User: What surface does this nanobody cover on its target, a bacterial four-helix bundle protein?

Target: MAQYEHLPIYKLTYDLLIRTMTATKDFPREYKYTLGQKMKDEIIELVVLIYKANSAVDKEQHIAMILERVQVIQLLMRLSHDMKILTRKHYAAIAEMTDSLARQAQGWQKSSGKRKPERDQVAANSGA

Starting nanobody: QVQLQQSGGGLVQAGGSLRLSCAASGRTSRIDIMGWFRQAPGKEREFVGGIVLKLNFITYADSVRGRFTISRDDAKATVYLQMNSLKPEDTAVYYCATLQRPSGSGRFQFERIWGQGTQVTVSS

Predicted complex (target, then binder):
Amino acid sequence: MAQYEHLPIYKLTYDLLIRTMTATKDFPREYKYTLGQKMKDEIIELVVLIYKANSAVDKEQHIAMILERVQVIQLLMRLSHDMKILTRKHYAAIAEMTDSLARQAQGWQKSSGKRKPERDQVAANSGA
Amino acid sequence: QVQLQQSGGGLVQAGGSLRLSCAASGRTSRIDIMGWFRQAPGKEREFVGGIVLKLNFITYADSVRGRFTISRDDAKATVYLQMNSLKPEDTAVYYCATLQRPSGSGRFQFERIWGQGTQVTVSS
Repeated sequence: MAQYEHLPIYKLTYDLLIRTMTATKDFPREYKYTLGQKMKDEIIELVVLIYKANSAVDKEQHIAMILERVQVIQLLMRLSHDMKILTRKHYAAIAEMTDSLARQAQGWQKSSGKRKPERDQVAANSGA
Repeated sequence: QVQLQQSGGGLVQAGGSLRLSCAASGRTSRIDIMGWFRQAPGKEREFVGGIVLKLNFITYADSVRGRFTISRDDAKATVYLQMNSLKPEDTAVYYCATLQRPSGSGRFQFERIWGQGTQVTVSS
């Protein structure tokens, strides 16, 4: 398997997808294939962004996009809860997972900034 | 620091139409969701419809789907609720509400700000 699947942030995002699939399974039909599908699609996009960030030499833009997408997911979850179609139990669990996801992405962003050593910077200046 | 000013509303016969406006002022760039709610006498406030602005994603309560439409004018920081095929059951005070993020990235915290309310009365 690709090395990004061992990252804690990847595992958390996968768990978030599974939790969201469970939470949306019983959405009323009018919301299941609109709001519910949008929630799942946004989490799948997070998986793609984690893959891209792990593969990139310069990760900063990709991680910033991860953080933005986490906020979008949080908005959709809050909207679903406000509409009373996402239960309080599911909303609480998802909120904990998205908070943890955001913290991990922020930590990755900080360490990624430190992991632009002089060698990588020289390579970027010389040809990149 | 965001303030919401509502306009529109009034009395209309069943089958008629009204358009409600919700104009935001202040730090409008931090608004993430604009929603419409309504409260009939003796009932709890209920969700009518909302828009996630960043995504242009719009959703509606089942009771109004197909009859009500949300639109936006970003230059005026205004969201509209077009209400068609109105029924006496739509009689309520309508509120717009924003959901916005406070400062602090990565935290799942939102502030909700309410407009002043607009009476809509649909006569049979």

Advisor: It covers a mostly helical face with a hydrophobic center, formed by the target's Leu35, Val72, Leu75, Leu76, Leu79 and Met83. Polar and charged residues border it, including Lys38, Gln71, Gln74, Arg78 and Asp82, with Glu30 and Tyr31 in a nearby loop. Numbering is sequential along each chain, without an antibody scheme. Every structure and outcome here reflects a computed view of the interface, not an experiment.

User: What does F57M+F110Y do to the starting design?

Advisor: It is predicted to destabilize the complex strongly. The binder's Phe57, in CDR2, rests against the target's Leu35 and Lys38, while Phe110, in CDR3, meets Gln74, Leu75 and Arg78. Methionine gives up a flat ring and tyrosine adds a hydroxyl. The variant has no reliable placement, and either change could be responsible.

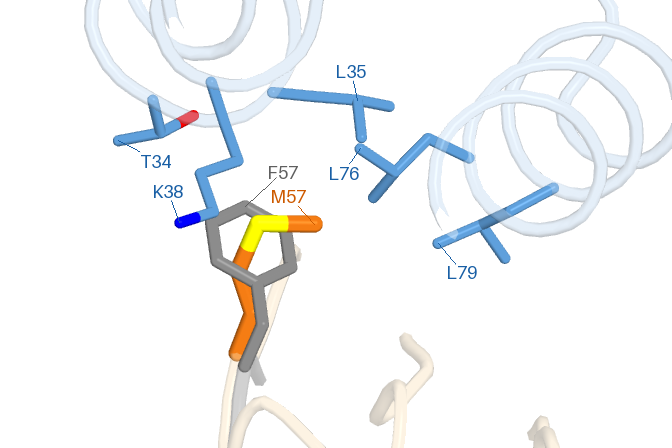
F57M near the target's Leu35 and Lys38, with the old side chain gray, the new one orange and target residues blue. The close-ups each come from a single predicted structure, whose polar contacts are dashed; the text counts only contacts that most of the models share.

User: What about D32I+F108Y?

Advisor: This pair is predicted to destabilize the complex. Asp32 in CDR1 touches the target's Leu75, and Phe108 in CDR3 lies against Gln74, Arg78, Tyr91 and Ala95, its backbone hydrogen-bonded to Asp99. Isoleucine looks a natural partner for leucine, but its branching or tyrosine's hydroxyl may fit poorly. The new contacts are uncertain.

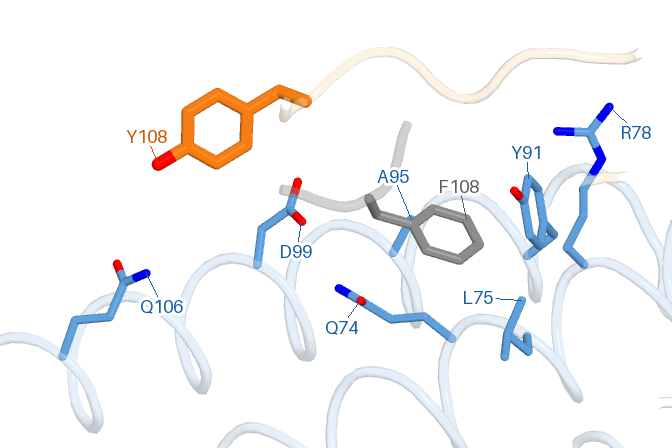
F108Y, overlaid on the earlier pose, near the target's Arg78, Tyr91 and Ala95.

User: And R112D, in CDR3?

Advisor: Strong destabilization is predicted. The binder's Arg112 forms a salt bridge with the target's Asp82, despite sitting near the positive Arg78. No dependable pose emerges with aspartate. It might suit Arg78, but it probably turns the attraction to Asp82 into repulsion.

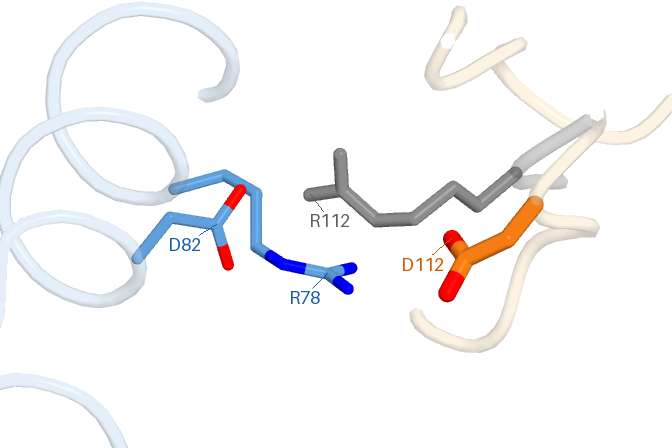
R112D, overlaid on the earlier pose, beside the target's Arg78 and Asp82.

User: How does F57W fare?

Advisor: The change is predicted to destabilize the complex, and the binder's position becomes unclear. Tryptophan remains aromatic, but its double ring may not fit where phenylalanine meets the target's Leu35 and Lys38.

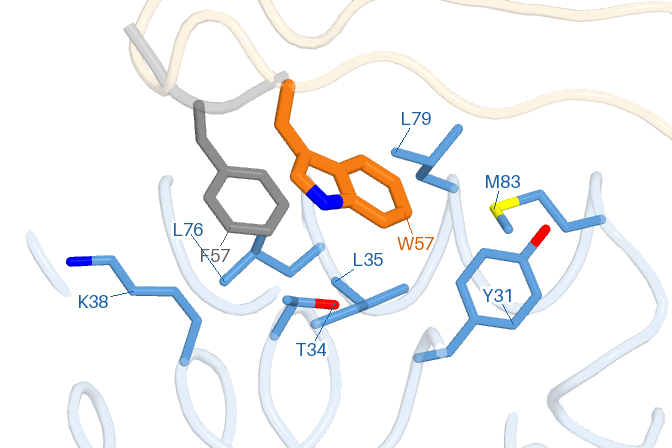
F57W among the target's Leu35, Lys38, Leu76 and Leu79.

User: What happens with K54W, in CDR2?

Advisor: The complex is predicted to be much less stable. Lys54 only grazes the target's Glu68 and Gln71, and the variant has no well-defined pose. Such light contact hardly explains the result, though a rigid ring may crowd this edge or remove a favorable charge near Glu68.

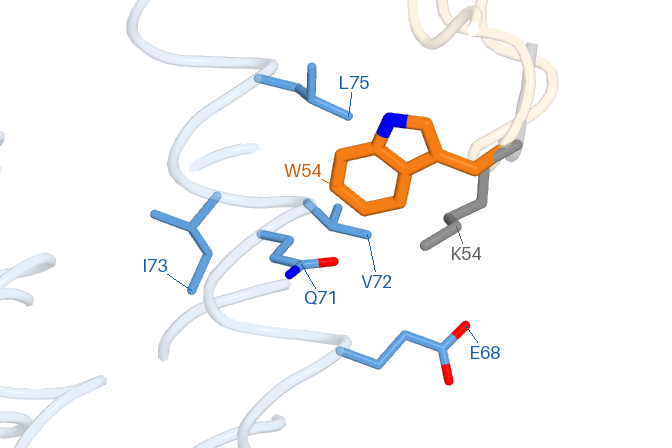
K54W, overlaid on the earlier pose, near the target's Glu68, Gln71 and Val72.

User: What about L99R+F108H, both in CDR3?

Advisor: Together they are predicted to destabilize the complex severely. The binder's Leu99 leans on the target's Arg78, so arginine could bring like charges together. Histidine also offers a smaller, more polar ring to Tyr91 and Ala95. With the arrangement unresolved, both explanations are tentative.

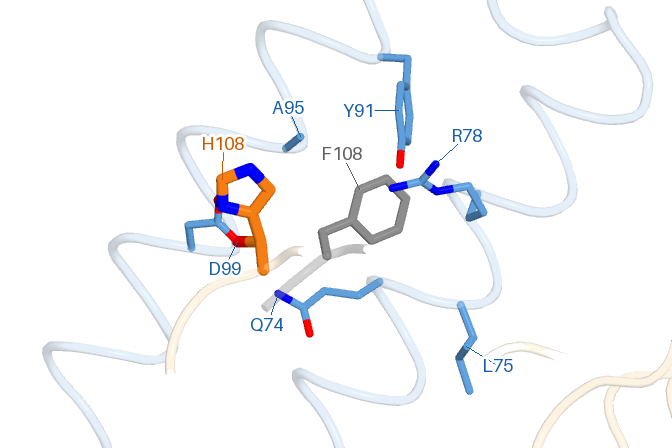
F108H near the target's Arg78, Tyr91 and Ala95.

User: And R101W, in the same loop?

Advisor: The prediction is a destabilized complex. Arg101 lies along the target's Gln71, a polar neighbor that plausibly suits a flexible, polar side chain better than a bulky ring. Where tryptophan would sit is uncertain.

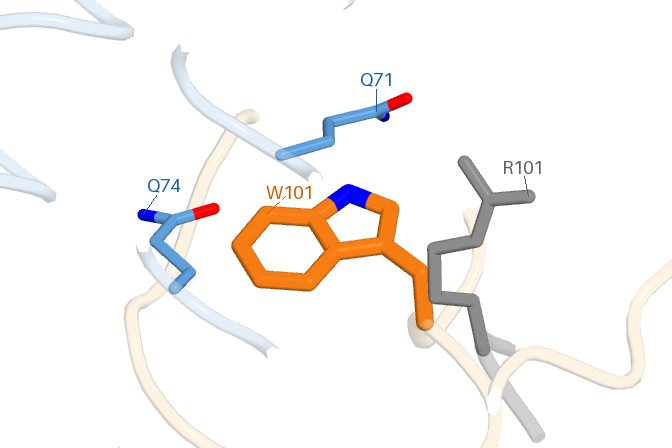
R101W beside the target's Gln71 and Gln74.

User: How does I33L+F57H compare?

Advisor: It is predicted to destabilize the complex. Ile33 in CDR1 contacts the target's Leu75, and leucine changes its shape while keeping it hydrophobic. Histidine at 57 would put a polar ring beside Leu35. No trustworthy pose shows which change matters.

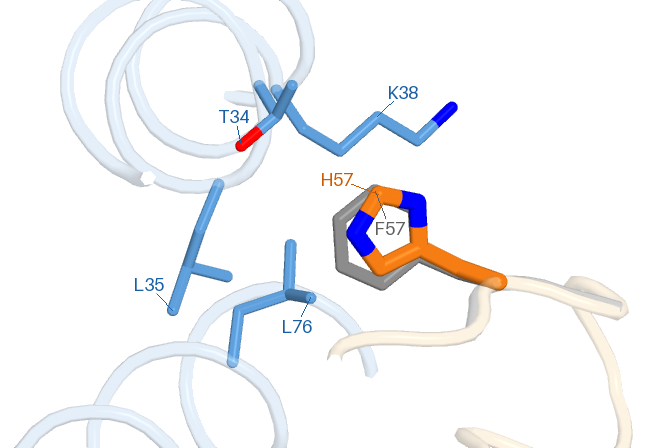
F57H, overlaid on the earlier pose, near the target's Leu35 and Lys38.

User: What does L55I+F110W do?

Advisor: This variant is predicted to stabilize the complex, and it becomes the current lead. Ile55 in CDR2 keeps leucine's contacts with the target's Val72 and Leu76, and Trp110 keeps phenylalanine's with Gln74, Leu75 and Arg78. Elsewhere, the binder's Arg107 no longer sits close to the like-charged Arg103, while Phe108 loses its backbone hydrogen bond to Asp99. A broader ring or reduced repulsion may help, but neither change can claim the gain alone.

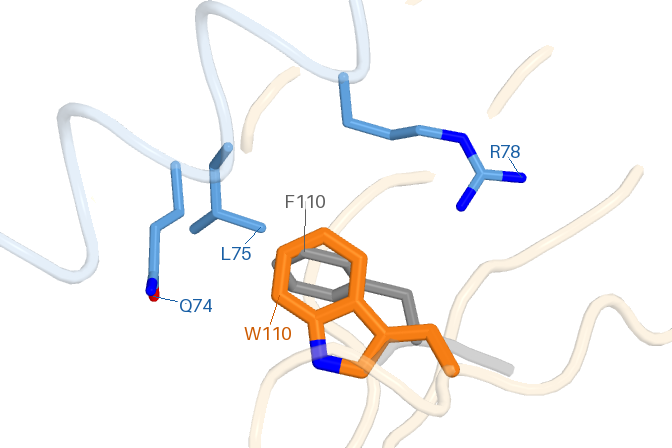
F110W against the target's Gln74, Leu75 and Arg78.

User: What does R112D do on this new background?

Advisor: It is predicted to destabilize the complex strongly here too. Arg112 still pairs with the target's Asp82 in the current lead, and reversing its charge again leaves no convincing pose.

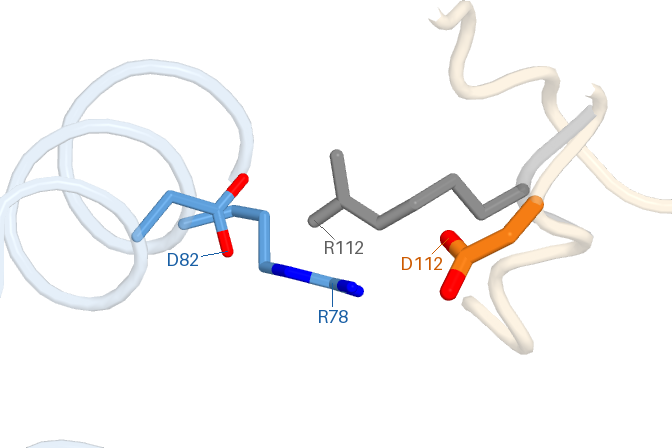
R112D, overlaid on the earlier pose, with the target's Arg78 and Asp82.

User: And T28I+R112D?

Advisor: A large drop in stability is predicted. Thr28 in CDR1 has no consistent contact with the target, and the variant cannot be placed reliably. Since R112D fares similarly alone, losing the salt bridge to Asp82 is the likely cause.

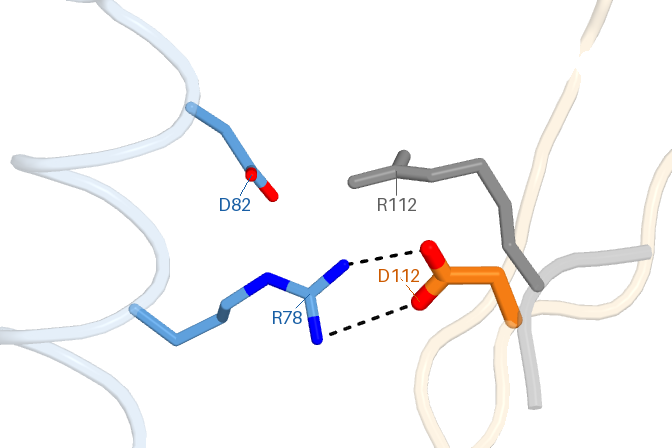
R112D next to the target's Arg78 and Asp82.

User: How does F57W fare in the current lead?

Advisor: Again it is predicted to destabilize the complex. Phe57 now reaches the target's Leu76 as well as Leu35 and Lys38. Tryptophan leaves the pose in doubt, consistent with a site that fits a single ring better.

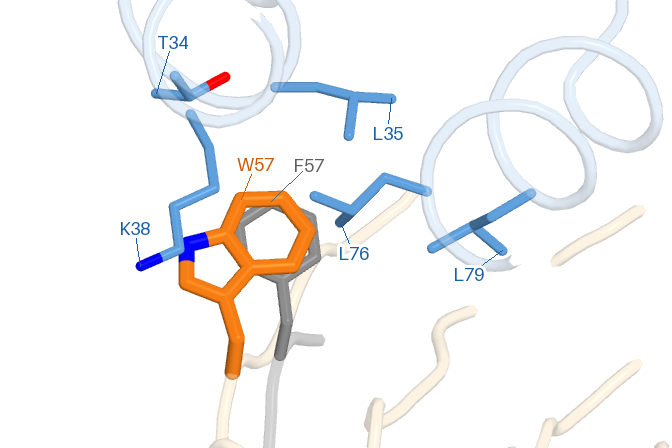
F57W near the target's Leu35, Lys38 and Leu76.

User: What about D32G?

Advisor: This change is predicted to stabilize the complex greatly, so the variant becomes the current lead, keeping L55I+F110W. Glycine only brushes the target's Leu75, where aspartate rested, but contacts appear elsewhere: the binder's framework Phe37 meets Asp82, Lys54 meets Val72, and Leu99 reaches Leu75. Removing a charged side chain from the hydrophobic patch, and freeing the backbone, may let the surrounding residues settle closer.

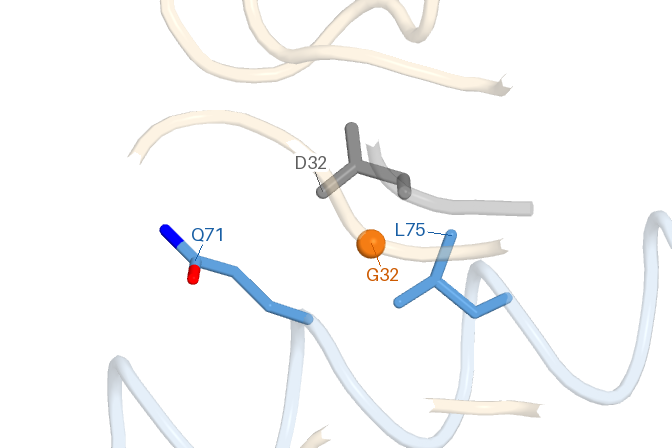
D32G near the target's Gln71 and Leu75.

User: What is the effect of F57L+W110F?

Advisor: The pair is predicted to destabilize the complex. In the current lead, Phe57 spans the target's Leu35, Lys38, Leu76 and Leu79, whereas Leu57 retains only Lys38. Phe110 still lies against Gln71, Gln74 and Leu75, but lacks Trp110's hydrogen bond to Gln74 and its backbone hydrogen bond to Arg78. Both losses could contribute.

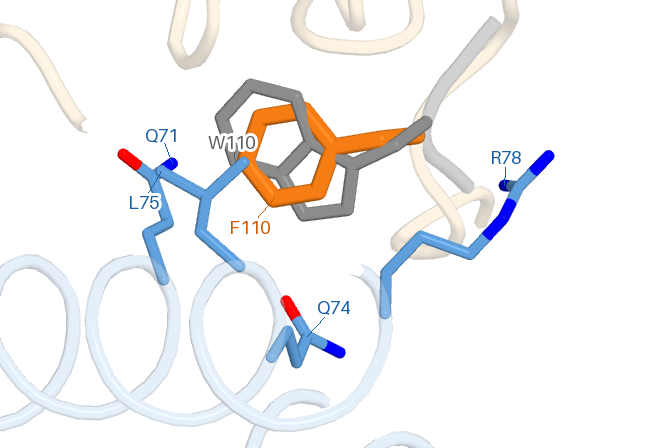
W110F beside the target's Gln71, Gln74, Leu75 and Arg78.

User: And L99Y+R112L?

Advisor: Marked destabilization is predicted. Tyr99 keeps contact with the target's Arg78 and gains a hydrogen bond to Asp82, but leaves Leu75. Leu112 cannot form the salt bridge and hardly reaches Arg78. Elsewhere, Ile55 loses Leu76, Phe57 loses Leu79, and Trp110 loses its bond to Gln74. The new hydrogen bond apparently cannot offset all this.

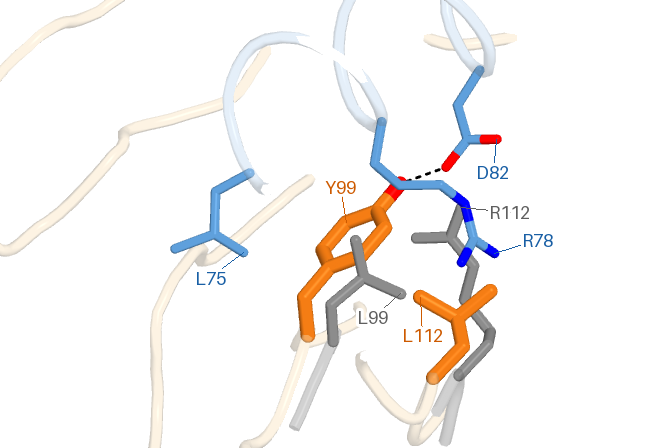
L99Y+R112L near the target's Leu75, Arg78 and Asp82.

User: How does G32A+F57Y do?

Advisor: It is predicted to destabilize the complex substantially. Ala32 restores contact with the target's Leu75, while Tyr57 keeps Leu35, Lys38 and Leu76 but loses Leu79. The binder's Lys54 and Ile55 also part from Val72 and Leu76, respectively. The added methyl, the added hydroxyl or both may hold CDR2 away from the surface.

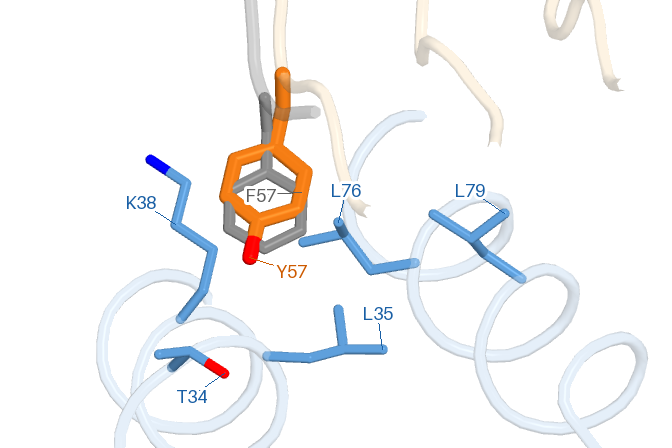
F57Y among the target's Leu35, Lys38, Leu76 and Leu79.

User: What about W110L?

Advisor: Leucine here is predicted to destabilize the complex. It contacts the target's Leu75 and Arg78, but loses Gln71, Gln74 and both hydrogen bonds, and the binder's Phe37 leaves Asp82. Hydrophobicity alone seems insufficient where tryptophan offers a broad face and a hydrogen-bond donor.

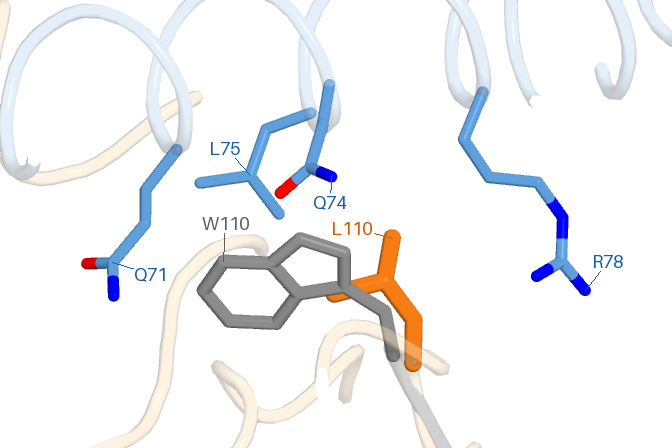
W110L near the target's Gln71, Gln74, Leu75 and Arg78.

User: And F57S+F108V?

Advisor: The complex is predicted to lose much of its stability. Ser57 touches only the target's Lys38, abandoning three leucines, and the binder's Thr59 loses Leu79. Phe108, which in the current lead lies against Ala102, Arg103 and Gln106, gives way to a valine touching Asp99 and Ala102. Shrinking both side chains probably leaves too little packing, though their effects cannot be separated.

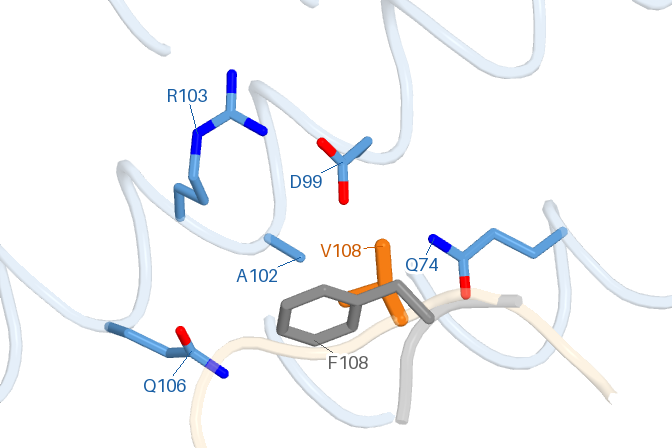
F108V near the target's Asp99, Ala102, Arg103 and Gln106.

User: Which design comes out best overall?

Advisor: The one carrying D32G+L55I+F110W. It has a confidently modelled interface and is predicted to form a far more stable complex than the starting design.

Final nanobody: QVQLQQSGGGLVQAGGSLRLSCAASGRTSRIGIMGWFRQAPGKEREFVGGIVLKINFITYADSVRGRFTISRDDAKATVYLQMNSLKPEDTAVYYCATLQRPSGSGRFQWERIWGQGTQVTVSS

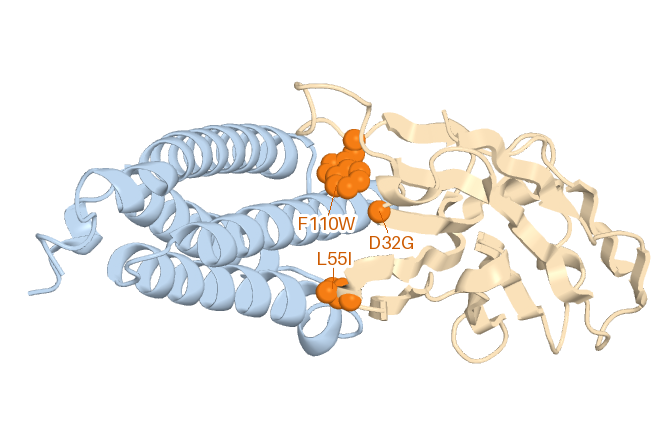
The whole final complex, with the target pale blue, the binder pale orange and side chains that differ from the start as orange spheres.

User: What does this target want from a binder?

Advisor: The predictions favor close hydrophobic packing over its central leucines. The binder's Ile33, Val52 and Leu99 gather around Leu75, Ile55 covers Val72 and Leu76, and framework Phe47 and Thr59 cover Leu79 and Met83. Phenylalanine at 57 bridges Leu35, Lys38, Leu76 and Leu79, while position 32 does best as glycine, apparently leaving room for its neighbors.

Around that center, they favor side chains that can both pack and make polar bonds: the binder's Trp110 with Gln74, Arg101 with Gln71, and Arg112 in a salt bridge with Asp82. Framework Tyr60, Asp62 and Arg65 hydrogen-bond to the target's Tyr31, although no variant tests them.

They argue against a negative charge at binder position 112, tryptophan at 54, 57 or 101, and leucine at 110. Smaller or more polar replacements for Phe57 and Phe108 also look unfavorable, though that evidence comes only from paired changes.